Student: The target is ferrous iron transport protein A from Rhodococcus sp. D2-41, with this sequence: MNLPRRRGGTGLAAAQVGVLVRLGAVEVDGTERLRLAEFGLRPGAVVTVLSHTAGGGRLVGFGANRIVLDRRTAGRLTVEGVA

The starting binder is this nanobody: QVQLVETGGGLVQTGGSLRLSCKASGRSFSNYAMGWFRQAPGKERDFVAKISSSGGSTTYADSVKGRFTISRDNASNMVYLLMNNLKPEDTAVYYCAAILEFGDGPFTASLMQYWGQGTQVTVSS

This is the structural model for those sequences.
Amino acid sequence: MNLPRRRGGTGLAAAQVGVLVRLGAVEVDGTERLRLAEFGLRPGAVVTVLSHTAGGGRLVGFGANRIVLDRRTAGRLTVEGVA
Amino acid sequence: QVQLVETGGGLVQTGGSLRLSCKASGRSFSNYAMGWFRQAPGKERDFVAKISSSGGSTTYADSVKGRFTISRDNASNMVYLLMNNLKPEDTAVYYCAAILEFGDGPFTASLMQYWGQGTQVTVSS
């Protein structure tokens, strides 16, 4: 299933608030990718954008955790579909 | 889960100095943006200072810039706020706060996932 790539960029930055999505490729540098993976933010993870933050970032929920991703990072966490 | 405990508050004269400490318990401390907020009676919690998870980026409220220094020691799970040249308007309860953060982003009270209990700082004339 293809998510529309609209409104505010690519990847997770384009996901609708409140919709469960499945992550695809995490297109950040290897150090950042390993750090995200420590919290379970890796391909196949199910996450939800909880809100937009100032500067175009996203507050993202996954399990019992939430994380603030800046605009660049949120755009580089690709989305493979609705979970 | 992360628990945050502040220490180092107290009474100090105008022009004096204090160092606040925040001990974090829990795993993965090095992945949290950490910072300090303060709340004077009858006011909202105001941003004071932020330090990135790596310790390489710091941000300060305009009212404290040049006087306060935030630092962290990931080996001991500590965050510090060195407060110099204190003024009566710095009087407040100071709270340590944390959120997982990747990249540069806002550091506002509404975004924080974890809070300490607060420590009182009183600056006398």

Where do they meet?

Tutor: Mostly along the binder's CDR3, numbering sequentially rather than by an antibody scheme. Binder Leu100 and Phe102 form backbone hydrogen bonds with the target strand at Val68, while their side chains lie between that strand and a helix bearing Arg35, Leu36 and Phe39. CDR1 and CDR2 also touch the helix. All structures and outcomes here are model predictions, so experiments might show something different.

Student: Each variant builds on the best design so far, the parent. Binder Ile99 rests on target Arg66, and Gly103 grazes target Asp70. Do p.Ile99Met and p.Gly103Pro leave affinity intact?

Tutor: No, predicted affinity drops sharply, and no reliable pose emerges. Proline may constrain the backbone beside the paired strand, but either mutation could be responsible.

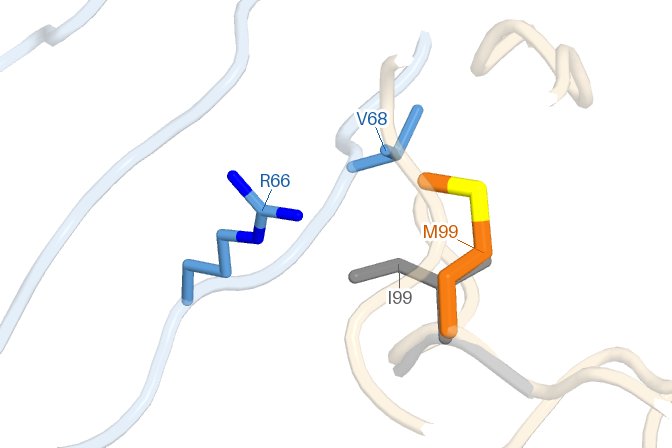
The p.Ile99Met variant overlaid on the parent's pose near target Arg66 and Val68, with old side chains gray, new ones orange and target residues blue. These views use one predicted model apiece and draw its polar contacts as dashes; the text follows the consensus of the predictions, so the two can differ.

Student: Binder Phe102 contacts target Arg35, Leu36, Ile67 and Leu69, while Leu111 contacts target Thr53 and Leu59. I need something at least as good as the parent. Does p.Phe102Gln with p.Leu111Phe clear that bar?

Tutor: No, it is predicted to fall far short, with no dependable pose. Glutamine may be too polar for that greasy patch, or phenylalanine too bulky at 111.

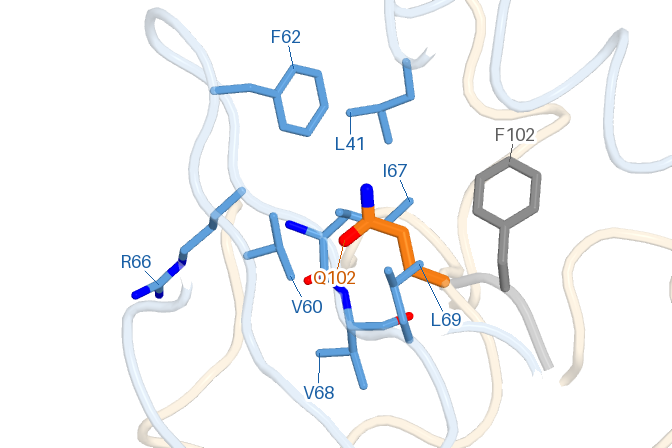
The p.Phe102Gln variant overlaid on the parent's pose, with target residues including Ile67, Val68 and Leu69.

Student: Binder Glu101 skims target Arg35, Ile67 and Val68, and Met112's backbone bonds to target Arg66. How do p.Glu101Asp and p.Met112Asp alter recognition?

Tutor: Predicted recognition worsens greatly. The placement is uncertain, so contacts offer no explanation.

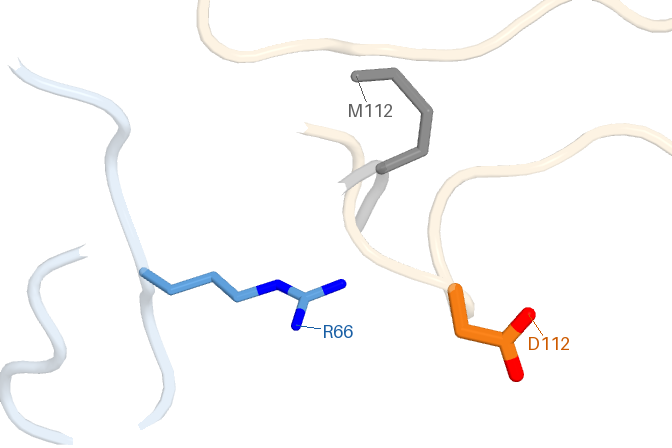
The p.Met112Asp variant overlaid on the parent's pose beside target Arg66.

Student: At those same binder positions, Phe102 on the greasy patch and Met112 by target Arg66, does affinity survive p.Phe102Glu with p.Met112Val?

Tutor: No, the model predicts a steep loss and cannot settle on a pose. Burying a charge at 102 is plausibly costly.

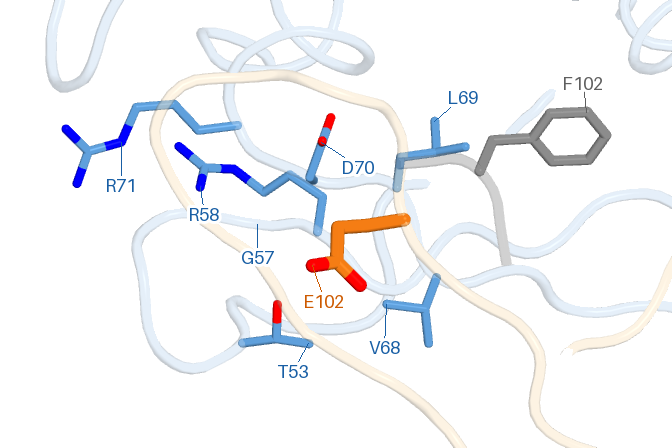
The p.Phe102Glu variant overlaid on the parent's pose, with target residues including Val68, Leu69 and Asp70.

Student: Does p.Phe102Tyr, on that patch, match the parent when paired with p.Asp104Tyr, where the binder only brushes target Asp70?

Tutor: No, it is predicted to be far weaker, without a trustworthy pose. The added hydroxyl at 102 may not fit, though its effect isn't isolated.

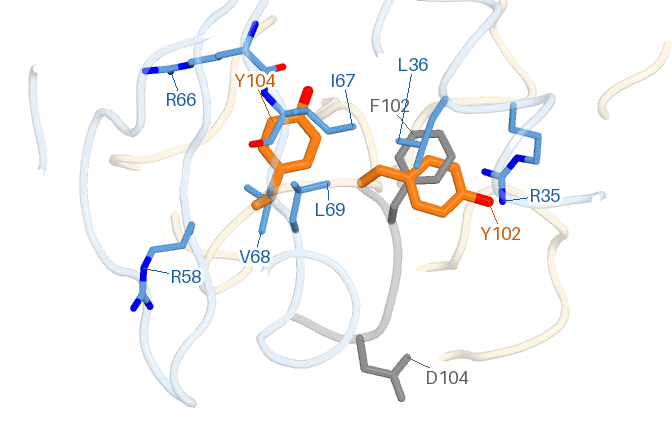
The p.Phe102Tyr and p.Asp104Tyr variant overlaid on the parent's pose, with target residues including Arg35, Leu36 and Leu69.

Student: Binder Leu100 nestles against target Phe39 and Ile67, and Tyr114 grazes target Asn65. What do p.Leu100Phe and p.Tyr114Leu do to recognition?

Tutor: It is predicted to deteriorate badly, with no convincing pose. A ring might crowd position 100, or Tyr114 might support the loop.

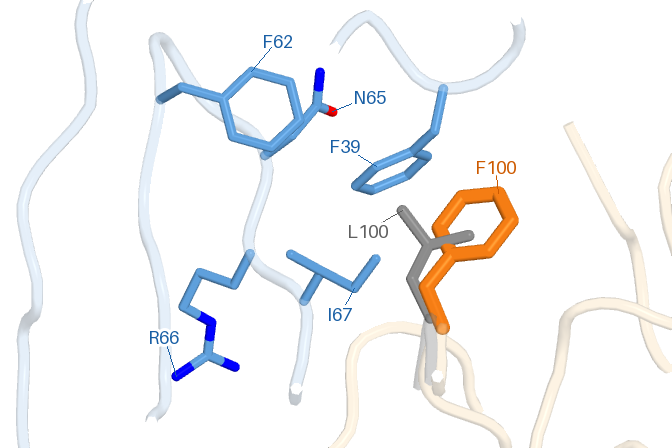
The p.Leu100Phe mutation near target residues including Phe39 and Ile67.

Student: Binder Thr108 has no lasting contact, and Leu111 lies on target Thr53 and Leu59. Is affinity preserved with p.Thr108Glu and p.Leu111Val?

Tutor: Predicted affinity actually increases, making this the parent. Glu108 hydrogen-bonds to the backbone of target Ala54, and Val111 contacts target Leu59 and Val68. Longer reach at 108 and a compact branch at 111 may seat the loop better, despite some lost contacts elsewhere.

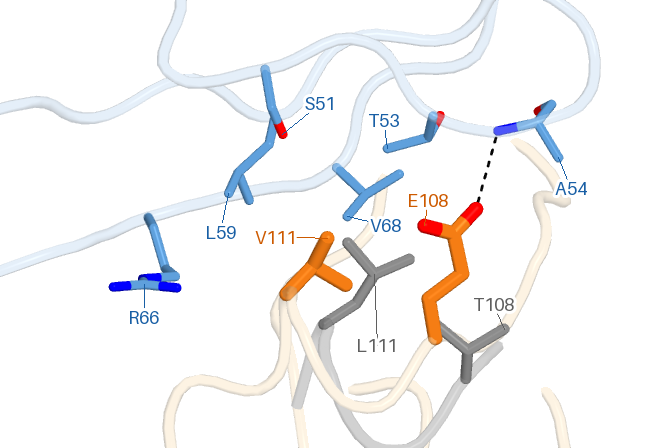
The p.Leu111Val and p.Thr108Glu mutations with target residues including Thr53, Ala54, Leu59 and Val68.

Student: Binder Leu100 still meets target Phe39 and Ile67, and Phe102 now meets target Glu32, Arg35, Leu36 and Thr73. Does p.Leu100Thr with p.Phe102Leu reach the new bar?

Tutor: No, the prediction is far below it. Thr100 keeps the same neighbours, but probably covers them less well. Leu102 loses target Arg35 and the backbone bond to target Asp70.

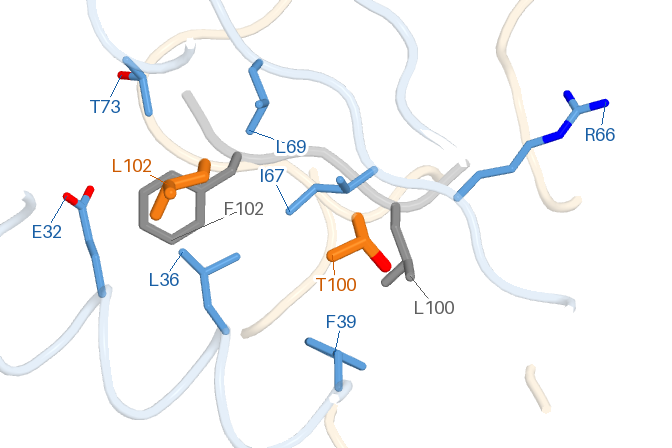
The p.Phe102Leu and p.Leu100Thr mutations with target residues including Leu36, Phe39 and Ile67.

Student: Binder Glu101 lightly touches target Ile67 and Val68, and Phe102 leans on the helix. How do p.Glu101Gln and p.Phe102Ile affect recognition?

Tutor: Predicted recognition improves, and both carry forward. Gln101 settles onto target Val68, while Ile102 contacts target Leu69 and Thr73 and keeps its backbone bonds. Isoleucine's beta branch favors strand geometry, and a neutral 101 may suit valine better. Either could account for the gain.

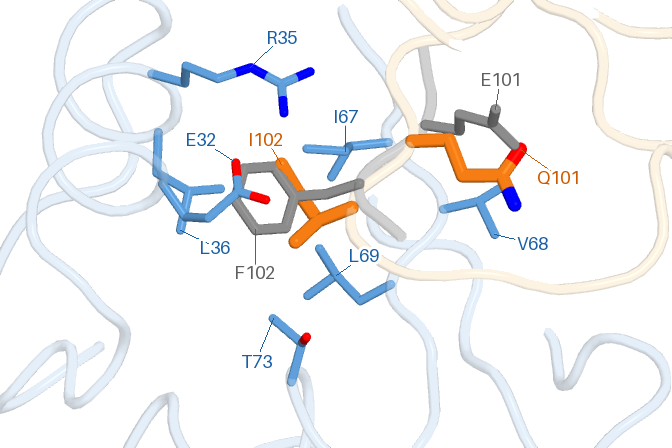
The p.Phe102Ile and p.Glu101Gln mutations with target residues including Val68, Leu69 and Thr73.

Student: With binder Ile102 there, and Val111 on target Leu59 and Val68, do the reversions p.Ile102Phe and p.Val111Leu leave affinity intact?

Tutor: No, predicted affinity falls heavily. Phe102 returns to target Arg35 and Leu36, Leu111 shifts to target Thr53, and binder Glu108 loses its bond to target Ala54. The larger pair seems to displace the loop.

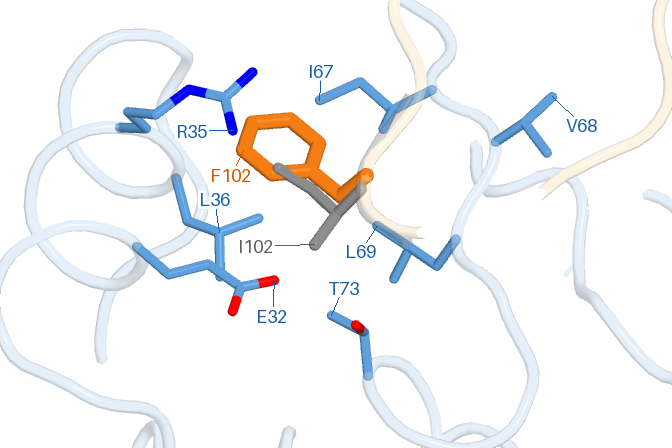
The p.Ile102Phe mutation with target residues including Arg35, Leu36 and Leu69.

Student: Binder Tyr32 makes no persistent contact, and Ser110 just grazes target Arg66. Is p.Tyr32Gly with p.Ser110Thr as good as the parent?

Tutor: No, it is predicted to be much worse. Neither new residue holds a target contact, so the interface explains little. Tyr32 may brace the binder's own loops.

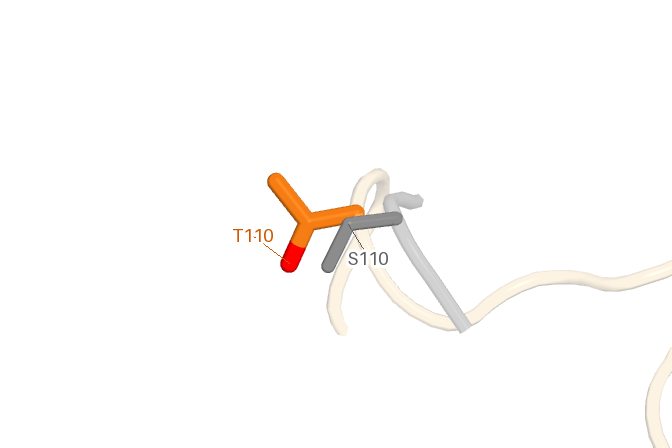
The p.Ser110Thr mutation, with no target residue near enough to draw.

Student: Binder Leu100 covers target Phe39 and Ile67, and Val111 covers target Leu59 and Val68. How does recognition respond to p.Leu100Lys and p.Val111Leu?

Tutor: It worsens markedly in the model, leaving no credible pose. Lysine would bring charge into a hydrophobic spot, although Leu111 may share the blame.

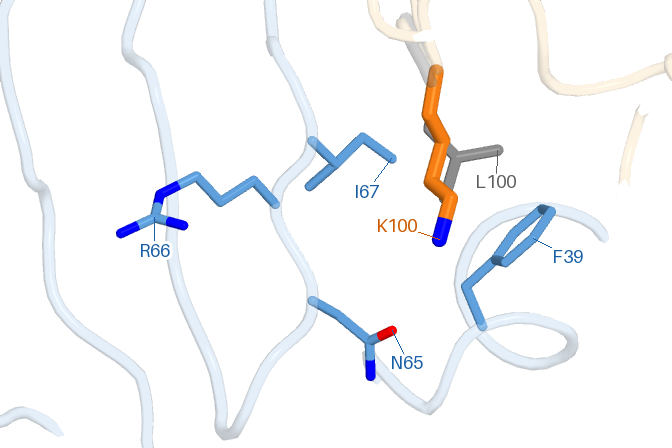
The p.Leu100Lys mutation near target residues including Phe39 and Ile67.

Student: Binder Ser53 now skims target Arg35, and Gly103 skims target Asp70. Does affinity hold with p.Ser53Arg and p.Gly103Arg?

Tutor: No, predicted affinity drops. Arg103 forms a salt bridge with target Asp70 but approaches target Arg72, while Arg53 sits against target Arg35. Binder Ile102 also loses its backbone bond to target Val68. Repulsion and disturbed pairing probably outweigh the salt bridge.

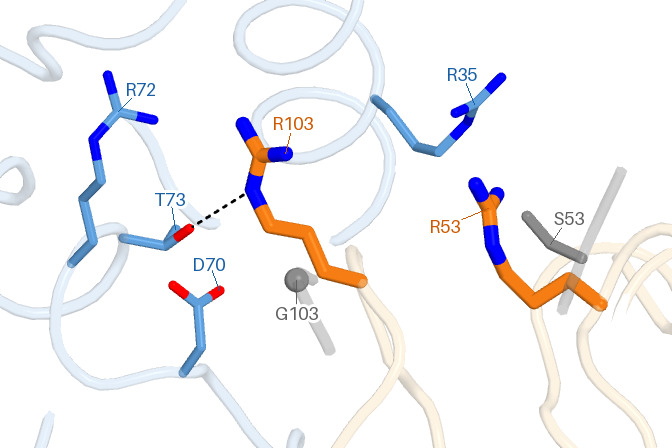
The p.Gly103Arg and p.Ser53Arg mutations with target Arg35, Asp70, Arg72 and Thr73.

Student: Binder Tyr32 stays clear of the target, and Ile99 rests on target Arg66. Does p.Tyr32Lys with p.Ile99Phe meet the parent's standard?

Tutor: No, it is predicted to miss widely, with no reliable placement. Both could disturb packing around the base of CDR3.

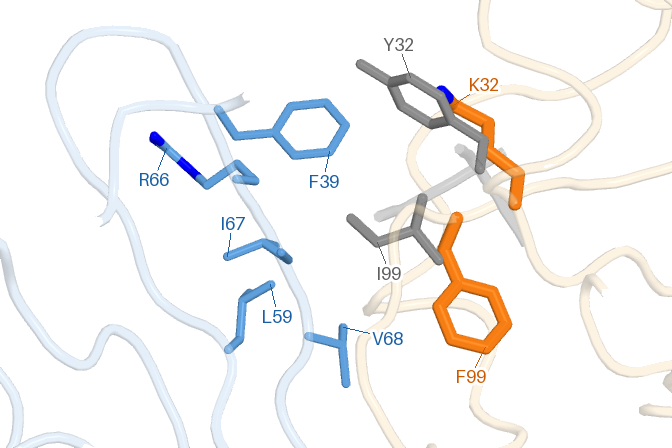
The p.Ile99Phe and p.Tyr32Lys mutations with target residues including Arg66, Ile67 and Val68.

Student: Binder Gln101 lies on target Val68, and Gln113 bonds to the backbone of target Ala64 and Arg66. How do p.Gln101Asn and p.Gln113Asn change recognition?

Tutor: Predicted recognition suffers greatly, and the pose becomes uncertain. Asparagine keeps the amide but may be too short to reach those partners.

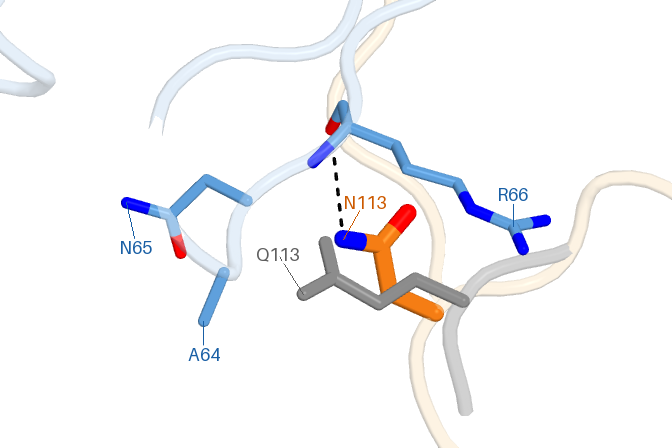
The p.Gln113Asn mutation with target Ala64, Asn65 and Arg66.

Student: Binder Gly55 has no regular contact, and Gln101 still touches target Val68. Do p.Gly55Asp and p.Gln101Trp preserve affinity?

Tutor: Predicted affinity actually rises greatly, giving a new parent. Trp101 lies on target Val68, and binder Ile102 gains target Leu36 and Ile67. The broad ring plausibly covers the strand better. Asp55 makes no steady contact, but an indirect contribution remains possible.

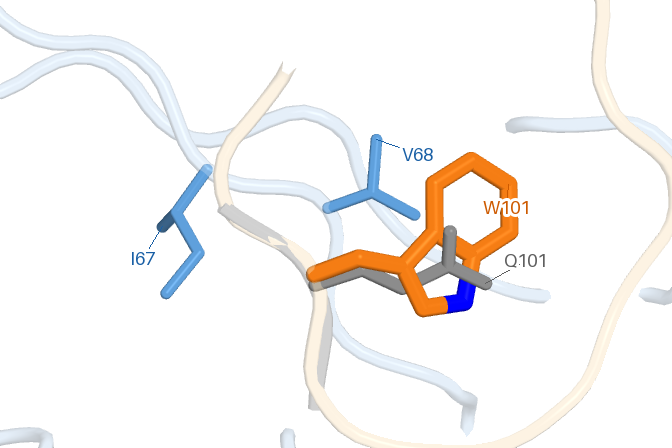
The p.Gln101Trp mutation with target Ile67 and Val68.

Student: Binder Leu100 remains on target Phe39 and Ile67. Asp104 bonds through its backbone to target Asp70, whose like charge is close. Does p.Leu100Trp with p.Asp104Tyr clear the bar?

Tutor: No, it is predicted to fall short. Tyr104 keeps the bond without the repulsion, and Trp100 adds target Glu38, but binder Asn31 loses target Phe39 and Ile102 loses target Ile67. The bulky ring may push its neighbours aside.

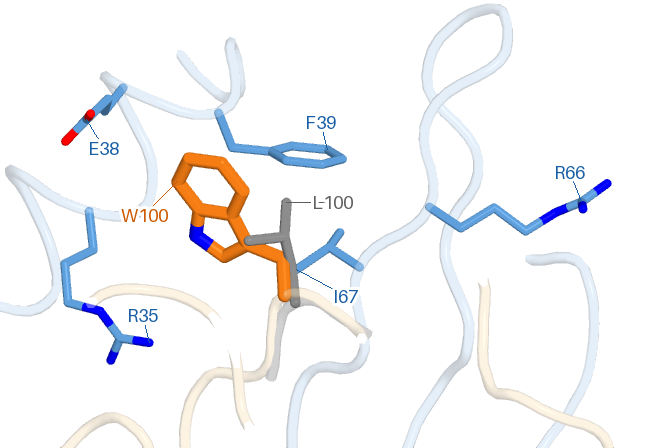
The p.Leu100Trp mutation with target residues including Glu38, Phe39 and Ile67.

Student: Which design is best overall?

Tutor: The one carrying p.Gly55Asp, p.Glu101Trp, p.Phe102Ile, p.Thr108Glu and p.Leu111Val relative to the start. Its modelled interface is confident, and it is predicted to bind far better: QVQLVETGGGLVQTGGSLRLSCKASGRSFSNYAMGWFRQAPGKERDFVAKISSSDGSTTYADSVKGRFTISRDNASNMVYLLMNNLKPEDTAVYYCAAILWIGDGPFEASVMQYWGQGTQVTVSS

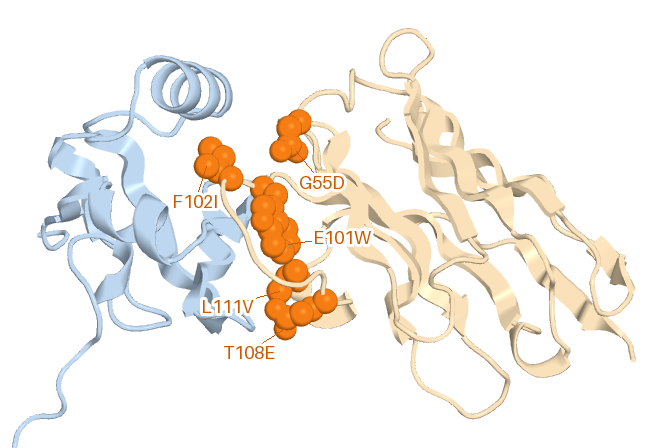
The final complex, with the target pale blue, the binder pale orange and side chains that differ from the start as orange spheres.

Student: What does this target want from a binder?

Tutor: The predictions favor CDR3 backbone pairing with target Val68 and Asp70, flanked by well-fitted hydrophobic side chains. That means binder Leu100 on target Phe39 and Ile67, a broad Trp101 over target Val68, a branched Ile102 against target Leu36 and Leu69, and a compact Val111 on target Leu59. At the edges, they favor binder Ile99 on target Arg66, with Glu108 and Gln113 long enough to reach target backbone.

They disfavor polar or charged residues at binder 100 and 102, extra bulk at 99, 100 and 111, replacing binder Tyr32, and arginines facing the target's arginines. Because every variant changes a pair of residues, each single-position preference remains an inference.